The target is an A9CJY8-like N-terminal domain-containing protein from a Marinimicrobia bacterium, possibly just one domain of it. Its site consists mostly of beta strands, with hydrophobic side chains, an accessible backbone edge and an acidic patch nearby.

Target sequence: MNGLKLKILNDEYAMHQLPPDGKIPKDVFKADFYSITKTDEELSIIAEARIPIKSNKVETDYSCMKLIGEFEVLTTGIWASITTILGPMQEFQSRQLQHTNRLFFS

Starting minibinder, 76 residues: SLSEEEARERRKILLREKMREIQREFEQMSFGSLEEGAEELLRRLRAAGLPVPVVRDPARAIAFFIPREPKPGESN

This is the structural model for those sequences.
Amino acid sequence: MNGLKLKILNDEYAMHQLPPDGKIPKDVFKADFYSITKTDEELSIIAEARIPIKSNKVETDYSCMKLIGEFEVLTTGIWASITTILGPMQEFQSRQLQHTNRLFFS
Amino acid sequence: SLSEEEARERRKILLREKMREIQREFEQMSFGSLEEGAEELLRRLRAAGLPVPVVRDPARAIAFFIPREPKPGESN
Repeated sequence: MNGLKLKILNDEYAMHQLPPDGKIPKDVFKADFYSITKTDEELSIIAEARIPIKSNKVETDYSCMKLIGEFEVLTTGIWASITTILGPMQEFQSRQLQHTNRLFFS
Repeated sequence: SLSEEEARERRKILLREKMREIQREFEQMSFGSLEEGAEELLRRLRAAGLPVPVVRDPARAIAFFIPREPKPGESN
């Protein structure tokens, strides 16, 4: 039994570094796939290389492998992280995260 | 220059060939969780000599962003 699927994405990706208090450009949300990570040192945005993003630093030439699990109706670990950090904002944040992955609750 | 562009393209092709080999091997395996699969994928990427990936965990998936070359300061 193989409960996981490993995909190789066709697009190339770029990683952008912005200040930790920087604003996320709206064009990022228009991408087919993006990832946004904030730390106390920076705001990191990963998106398809074709998306123009003004940033302090950019690293290009990333390829992507995506590991996908088949799950029953239960929530993934991303929800656990959101619940722990942002609790009261969960409904708003979950709609934004669903833009990059479809999450269904029953 | 053109010579540098050709070298970058060759490295891209080699990277993707290694990714396909890992993909084929991975699909013959079984895992009890997404985390176990991610740990094994990470081990295989490192064993293949690939640079350290940037890893993200969107819902129902884990994405590994693999640079063509190591970032400055990541040698060793």

The binder's strand 2 pairs with target S63, M65 and L67, while its two helices cover target L4, L6 and I8. All structures and outcomes here are computed predictions, not assay measurements.

Residues belong to the binder unless labelled as the target's. Each variant is made from, and compared with, the working design, meaning the best so far.

## Variant 1

Q: What does R8Y/L34M/A61Q do? R8 in helix 1 grazes target D61, L34 in helix 2 rests against target L4 and L67, and A61 in strand 2 meets target K66 and I68.

A: Predicted binding is weaker, so the starting design stays. In a shifted pose, Y8 and Q61 hydrogen-bond to target D61 and K66 respectively, and M34 also reaches target F71 and V73. K12 loses its packing against target E12. The contacts single out no cause.

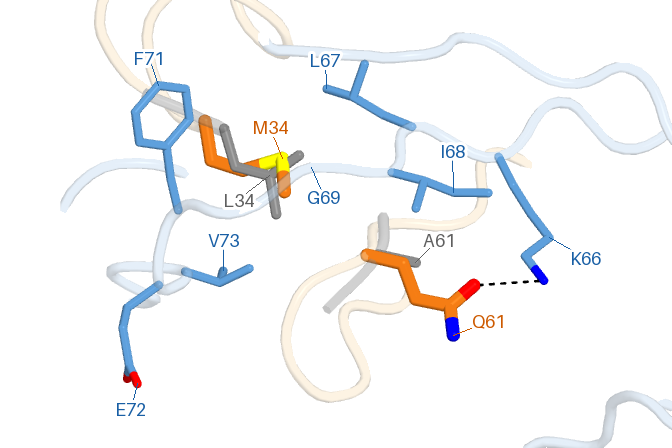
L34M/A61Q near target K66, L67 and F71, with the old binder overlaid on the new pose, old side chains gray, new ones orange and target residues blue. Dashes in these pictures mark polar contacts in a single prediction; some don't hold up in repeat predictions, and the text doesn't count them.

## Variant 2

Q: How does S30L/S33Y/F64S fare? Loop residues S30 and S33 brush target N2 and L4 respectively, while F64 in strand 2 pairs backbones with target M65.

A: The predicted effect is strongly negative, and the variant is dropped. No reliable pose emerges. Serine can make the same backbone bond, but losing the aromatic ring may destabilize the strand; the loop substitutions could also contribute.

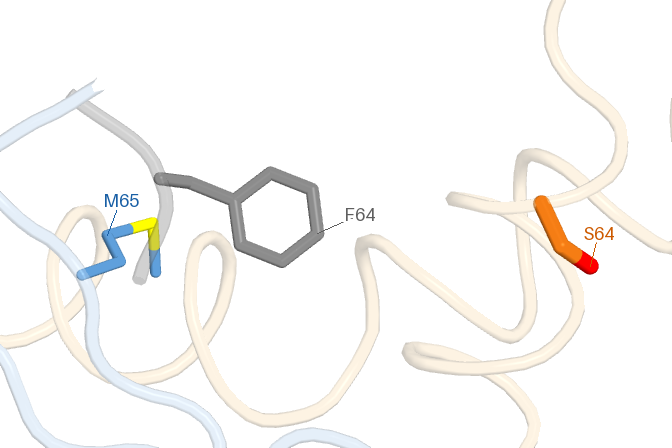
F64S beside target M65, with the variant superimposed on the earlier pose.

## Variant 3

Q: What follows from R16L/M29T? R16 in helix 1 hydrogen-bonds to the backbone of target L9, and loop residue M29 skims target M1 and N2.

A: Binding is predicted to weaken, so neither is kept. The binder's placement is uncertain. Leucine's side chain cannot form arginine's hydrogen bond, but that is only a possible explanation.

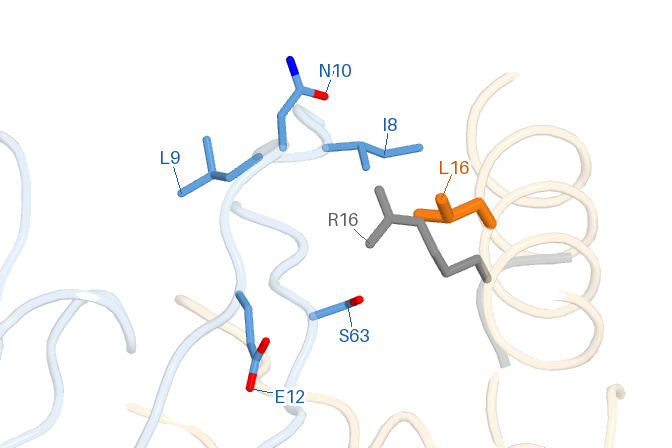
R16L near target I8, L9 and N10.

## Variant 4

Q: What about K12Y/F26K/F64Y? In helix 1, K12 forms a salt bridge with target E12, and F26 lies against target L6 and L67. F64 pairs with target M65.

A: Predicted binding is much weaker, and all three are discarded. No dependable pose is available. Placing lysine's charge against two leucines is a plausible cost, as is losing the salt bridge.

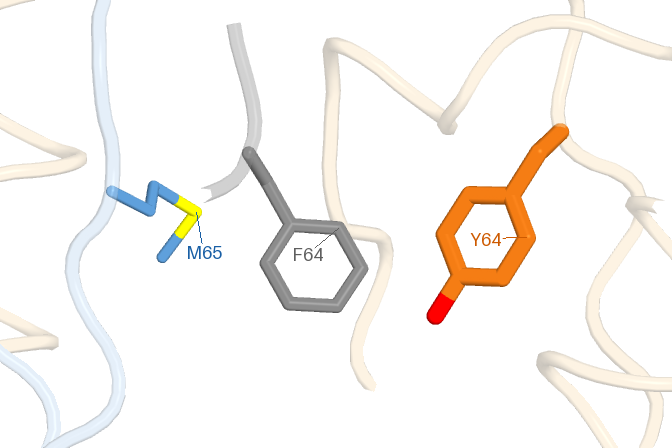
F64Y beside target M65, with the variant placed on the earlier pose.

## Variant 5

Q: What happens with R20E/P53H/P67K? R20 in helix 1 contacts target I8, P53 in strand 1 has no consistent partner, and P67 in strand 2 meets target Y62.

A: Predicted binding is stronger, making this the working design. H53 reaches target M15, and K67 hydrogen-bonds to the backbone of target T60 while retaining target Y62. These gains may outweigh losses in the shifted pose, including R16's hydrogen bond and some contact at position 20. Removing prolines may also suit the strands, though no substitution is isolated.

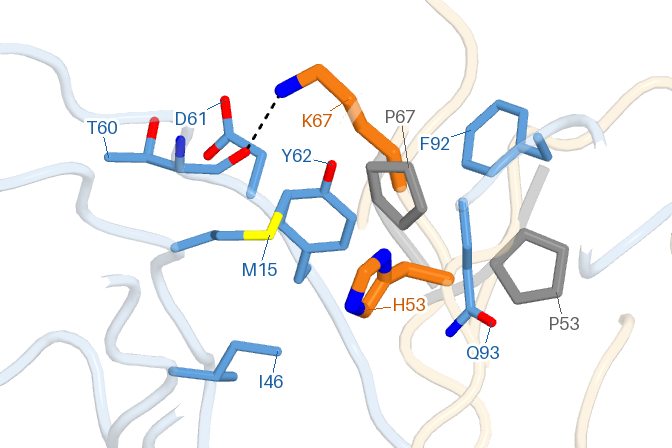
P53H/P67K near target M15, T60 and Y62, with the old binder overlaid on the new pose.

## Variant 6

Q: Does R46T matter? R46 in helix 2 makes no lasting contact with the target.

A: Predicted binding is essentially unchanged, and R46 stays. The pose moves, but threonine finds no regular partner either, which probably explains the neutral result.

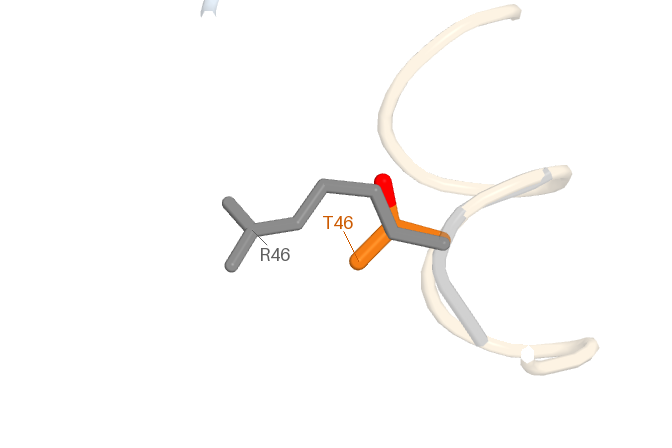
R46T, with the old binder overlaid on the new pose and no target residue close enough to draw.

## Variant 7

Q: What does M19A/E27V do in helix 1? M19 lies against target I8, S63 and M65, while E27 has no stable contact.

A: The predicted effect is negative, so the pair is dropped. The binder shifts, A19 keeps target I8 and M65 but loses target S63, and V27 grazes target N2. Alanine may fill this space less well than methionine.

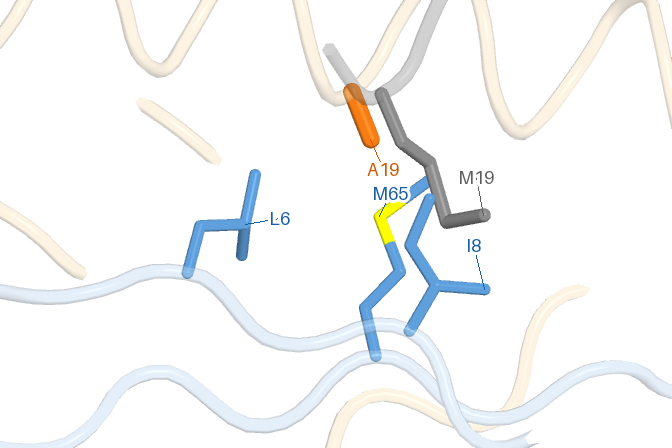
M19A near target L6, I8 and M65, with the old binder overlaid on the new pose.

## Variant 8

Q: How do the loop substitutions D57P/R68Y fare? D57 has no regular partner. R68 forms salt bridges with target E12 and D61, and pairs backbones with the latter.

A: Weaker binding is predicted, and the working design stands. In the altered pose, P57 meets target F104, but Y68 holds no contact. Leaving the acidic patch without a replacement positive charge may be the cost.

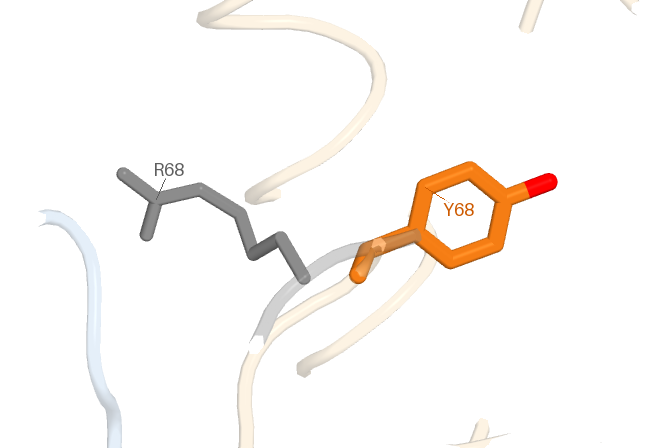
R68Y, with the old binder overlaid on the new pose and no target residue near enough to show.

## Variant 9

Q: What comes of M19E/H53N? M19 contacts target I8, S63 and M65, and H53 rests on target M15.

A: Predicted binding weakens, and neither is retained. The pose shifts, with new hydrogen bonds from E19 to target S63, and from N53 to target Y62 and the backbone of target L103. Burying glutamate against hydrophobic target I8 and M65 may cost more than these bonds return.

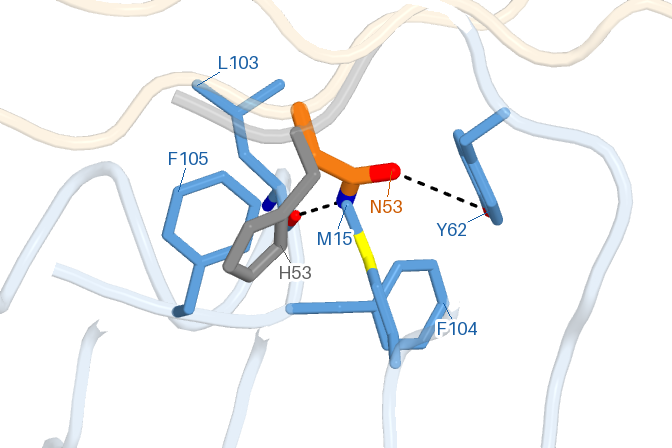
H53N near target M15, Y62 and L103, with the old binder overlaid on the new pose.

## Variant 10

Q: What does A63R change? A63 in strand 2 sits against target F33.

A: Predicted binding is much stronger, and R63 joins the working design. With a shift in pose, it spans target F33, C64 and K66, despite the last one's like charge. Arginine's long chain and flat guanidinium group may fit this surface particularly well.

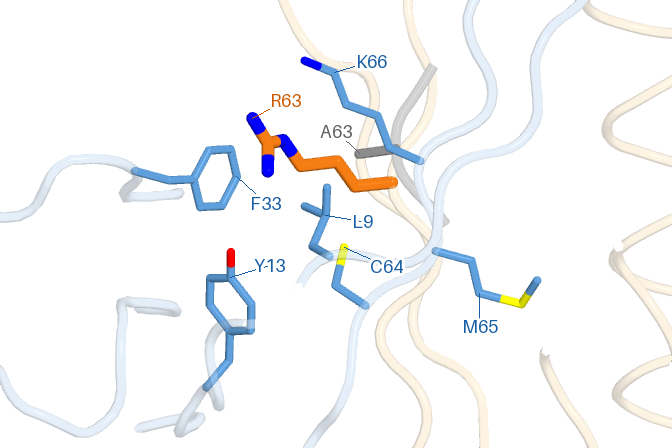
A63R among target F33, C64 and K66.

## Variant 11

Q: And S33G? This loop serine lightly touches target L4 and E72.

A: The predicted effect is neutral, so S33 remains. Glycine still brushes target L4, suggesting that serine's side chain contributes little.

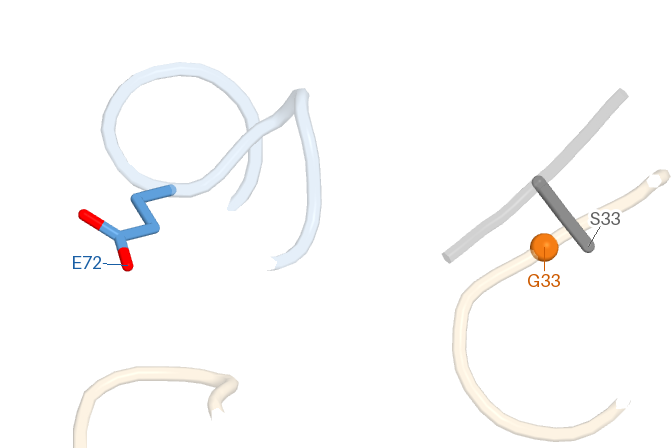
S33G near target E72.

## Variant 12

Q: How does K12L/F31L/K67E compare? K12 forms a salt bridge with target E12, and loop residue F31 covers target L4. K67 contacts target Y62 and bonds to the backbone of target T60.

A: It has weaker predicted binding and is set aside. L12 trades the salt bridge for packing against target D61, while L31 meets target N2 and L4. E67 loses the hydrogen bond and sits near target E59. Removing two positive charges and adding a negative one probably suits this acidic region poorly.

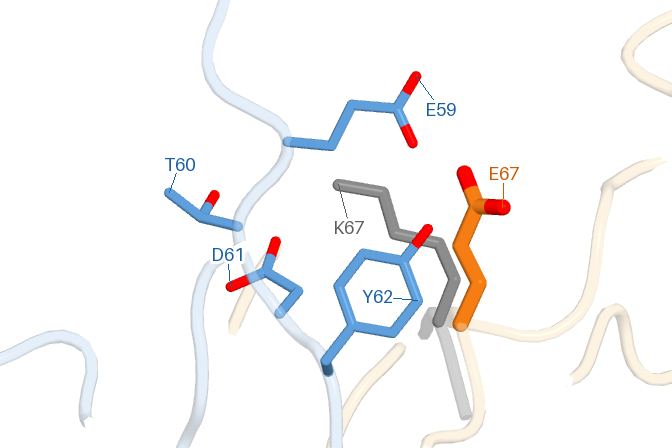
K67E beside target E59, T60 and Y62.

## Variant 13

Q: What results from V55I/R63K? V55 in strand 1 skims target F33, S35 and I46, while R63 spans target F33, C64 and K66.

A: The effect on predicted binding is negative, and both are dropped. I55 settles against target I46, and K63 keeps arginine's partners. However, the pose shifts and R68 loses target E12 and D61. Lysine may not reproduce arginine's fit, although V55I could also be responsible.

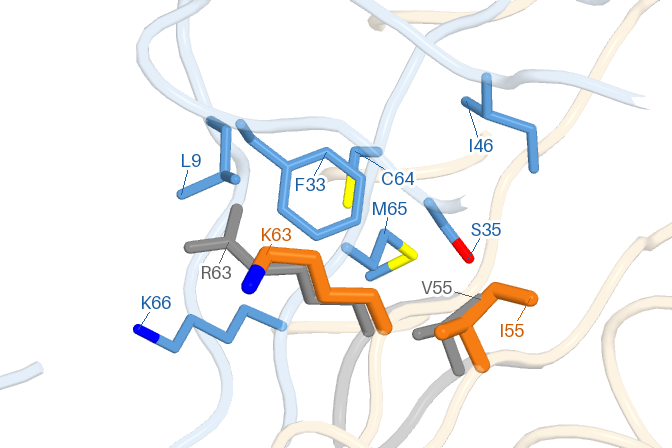
V55I/R63K near target F33, I46, C64 and K66.

## Variant 14

Q: What about R60I/R63Y? Loop residue R60 pairs backbones with target G69 and contacts target V73. R63 lies across target F33, C64 and K66.

A: Predicted binding is weaker, so both arginines stay. Y63 adds target L9 in a shifted pose, but I60 makes only glancing contacts and lacks the backbone bond. That loss may matter, as may tyrosine's different shape.

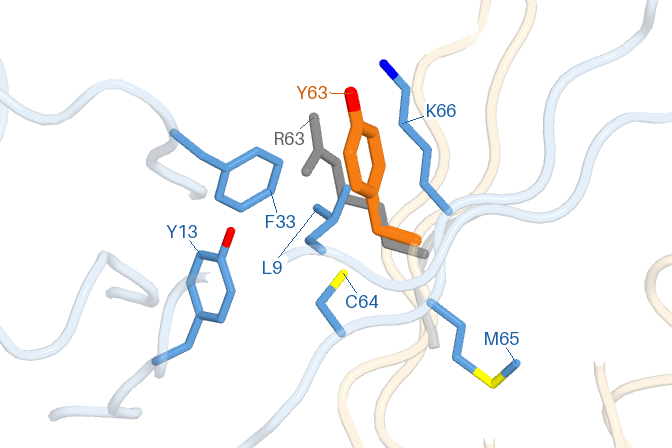
R63Y among target L9, F33, C64 and K66.

## Variant 15

Q: What happens with P51E/A61V? P51 in strand 1 has no consistent contact, and A61 meets target K66 and I68.

A: The predicted effect is positive, and both enter the working design. E51 and H53 now hydrogen-bond to target Y62, while V61 keeps alanine's partners. K12 gains a salt bridge with target D61 as R68 releases the acidic patch. The new bonds or valine's preference for strands could explain the gain.

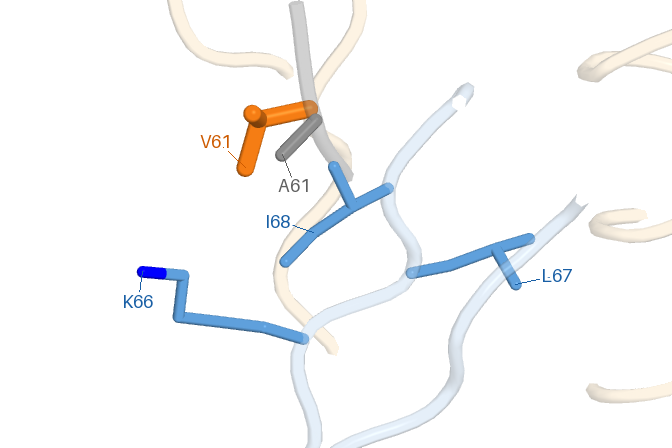
A61V beside target K66, L67 and I68.

## Variant 16

Q: What does L34K do? L34 in helix 2 rests against target L4 and L67.

A: Much weaker binding is predicted, and leucine stays. The binder shifts, with K34 leaving target L67 and contacting target G3, L4 and F71. A charge in this hydrophobic cluster probably disrupts the fit, despite new contacts elsewhere.

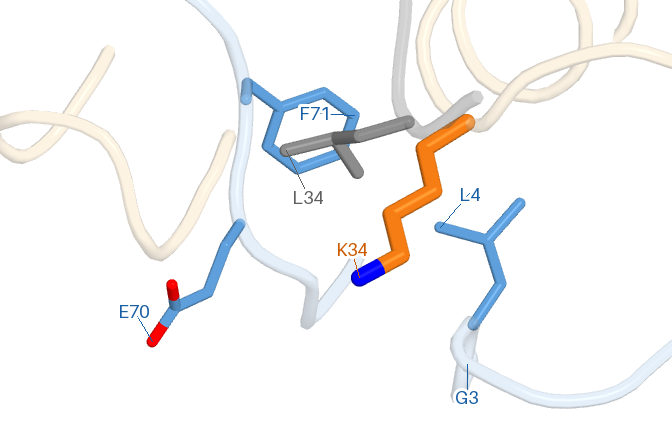
L34K near target G3, L4 and F71, with the old binder overlaid on the new pose.

## What this target wants

The best design is variant 15, which carries R20E/P51E/P53H/A61V/A63R/P67K and has much stronger predicted binding than the start.

Final sequence: SLSEEEARERRKILLREKMEEIQREFEQMSFGSLEEGAEELLRRLRAAGLEVHVVRDPARVIRFFIKREPKPGESN

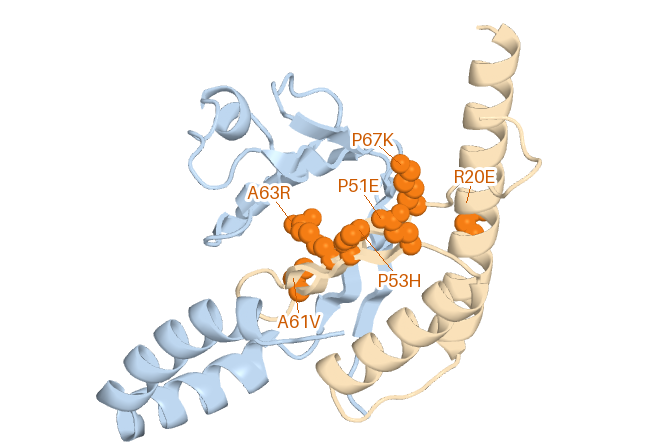
The final complex, with the target pale blue, the binder pale orange and side chains that differ from the start as orange spheres.

The predictions favor backbone pairing through R60, I62, F64 and I66, with F65 against target Y13, F33, I46 and C64. Beside this strand, hydrophobic M19, F26, F31, L34 and L41 cover target L4, L6, I8, M65 and L67.

Arginine at 63 is the only gain traced to a single substitution. E51, H53 and K67 around target Y62, along with V61, are favored as parts of combinations. Positive R8 and K12 complement the acidic patch at target E12 and D61.

The predictions argue most clearly against lysine at 34. Combined substitutions also suggest avoiding charge at 19 or 26, alanine at 19, glutamate at 67, and replacement of K12, R63 or F64.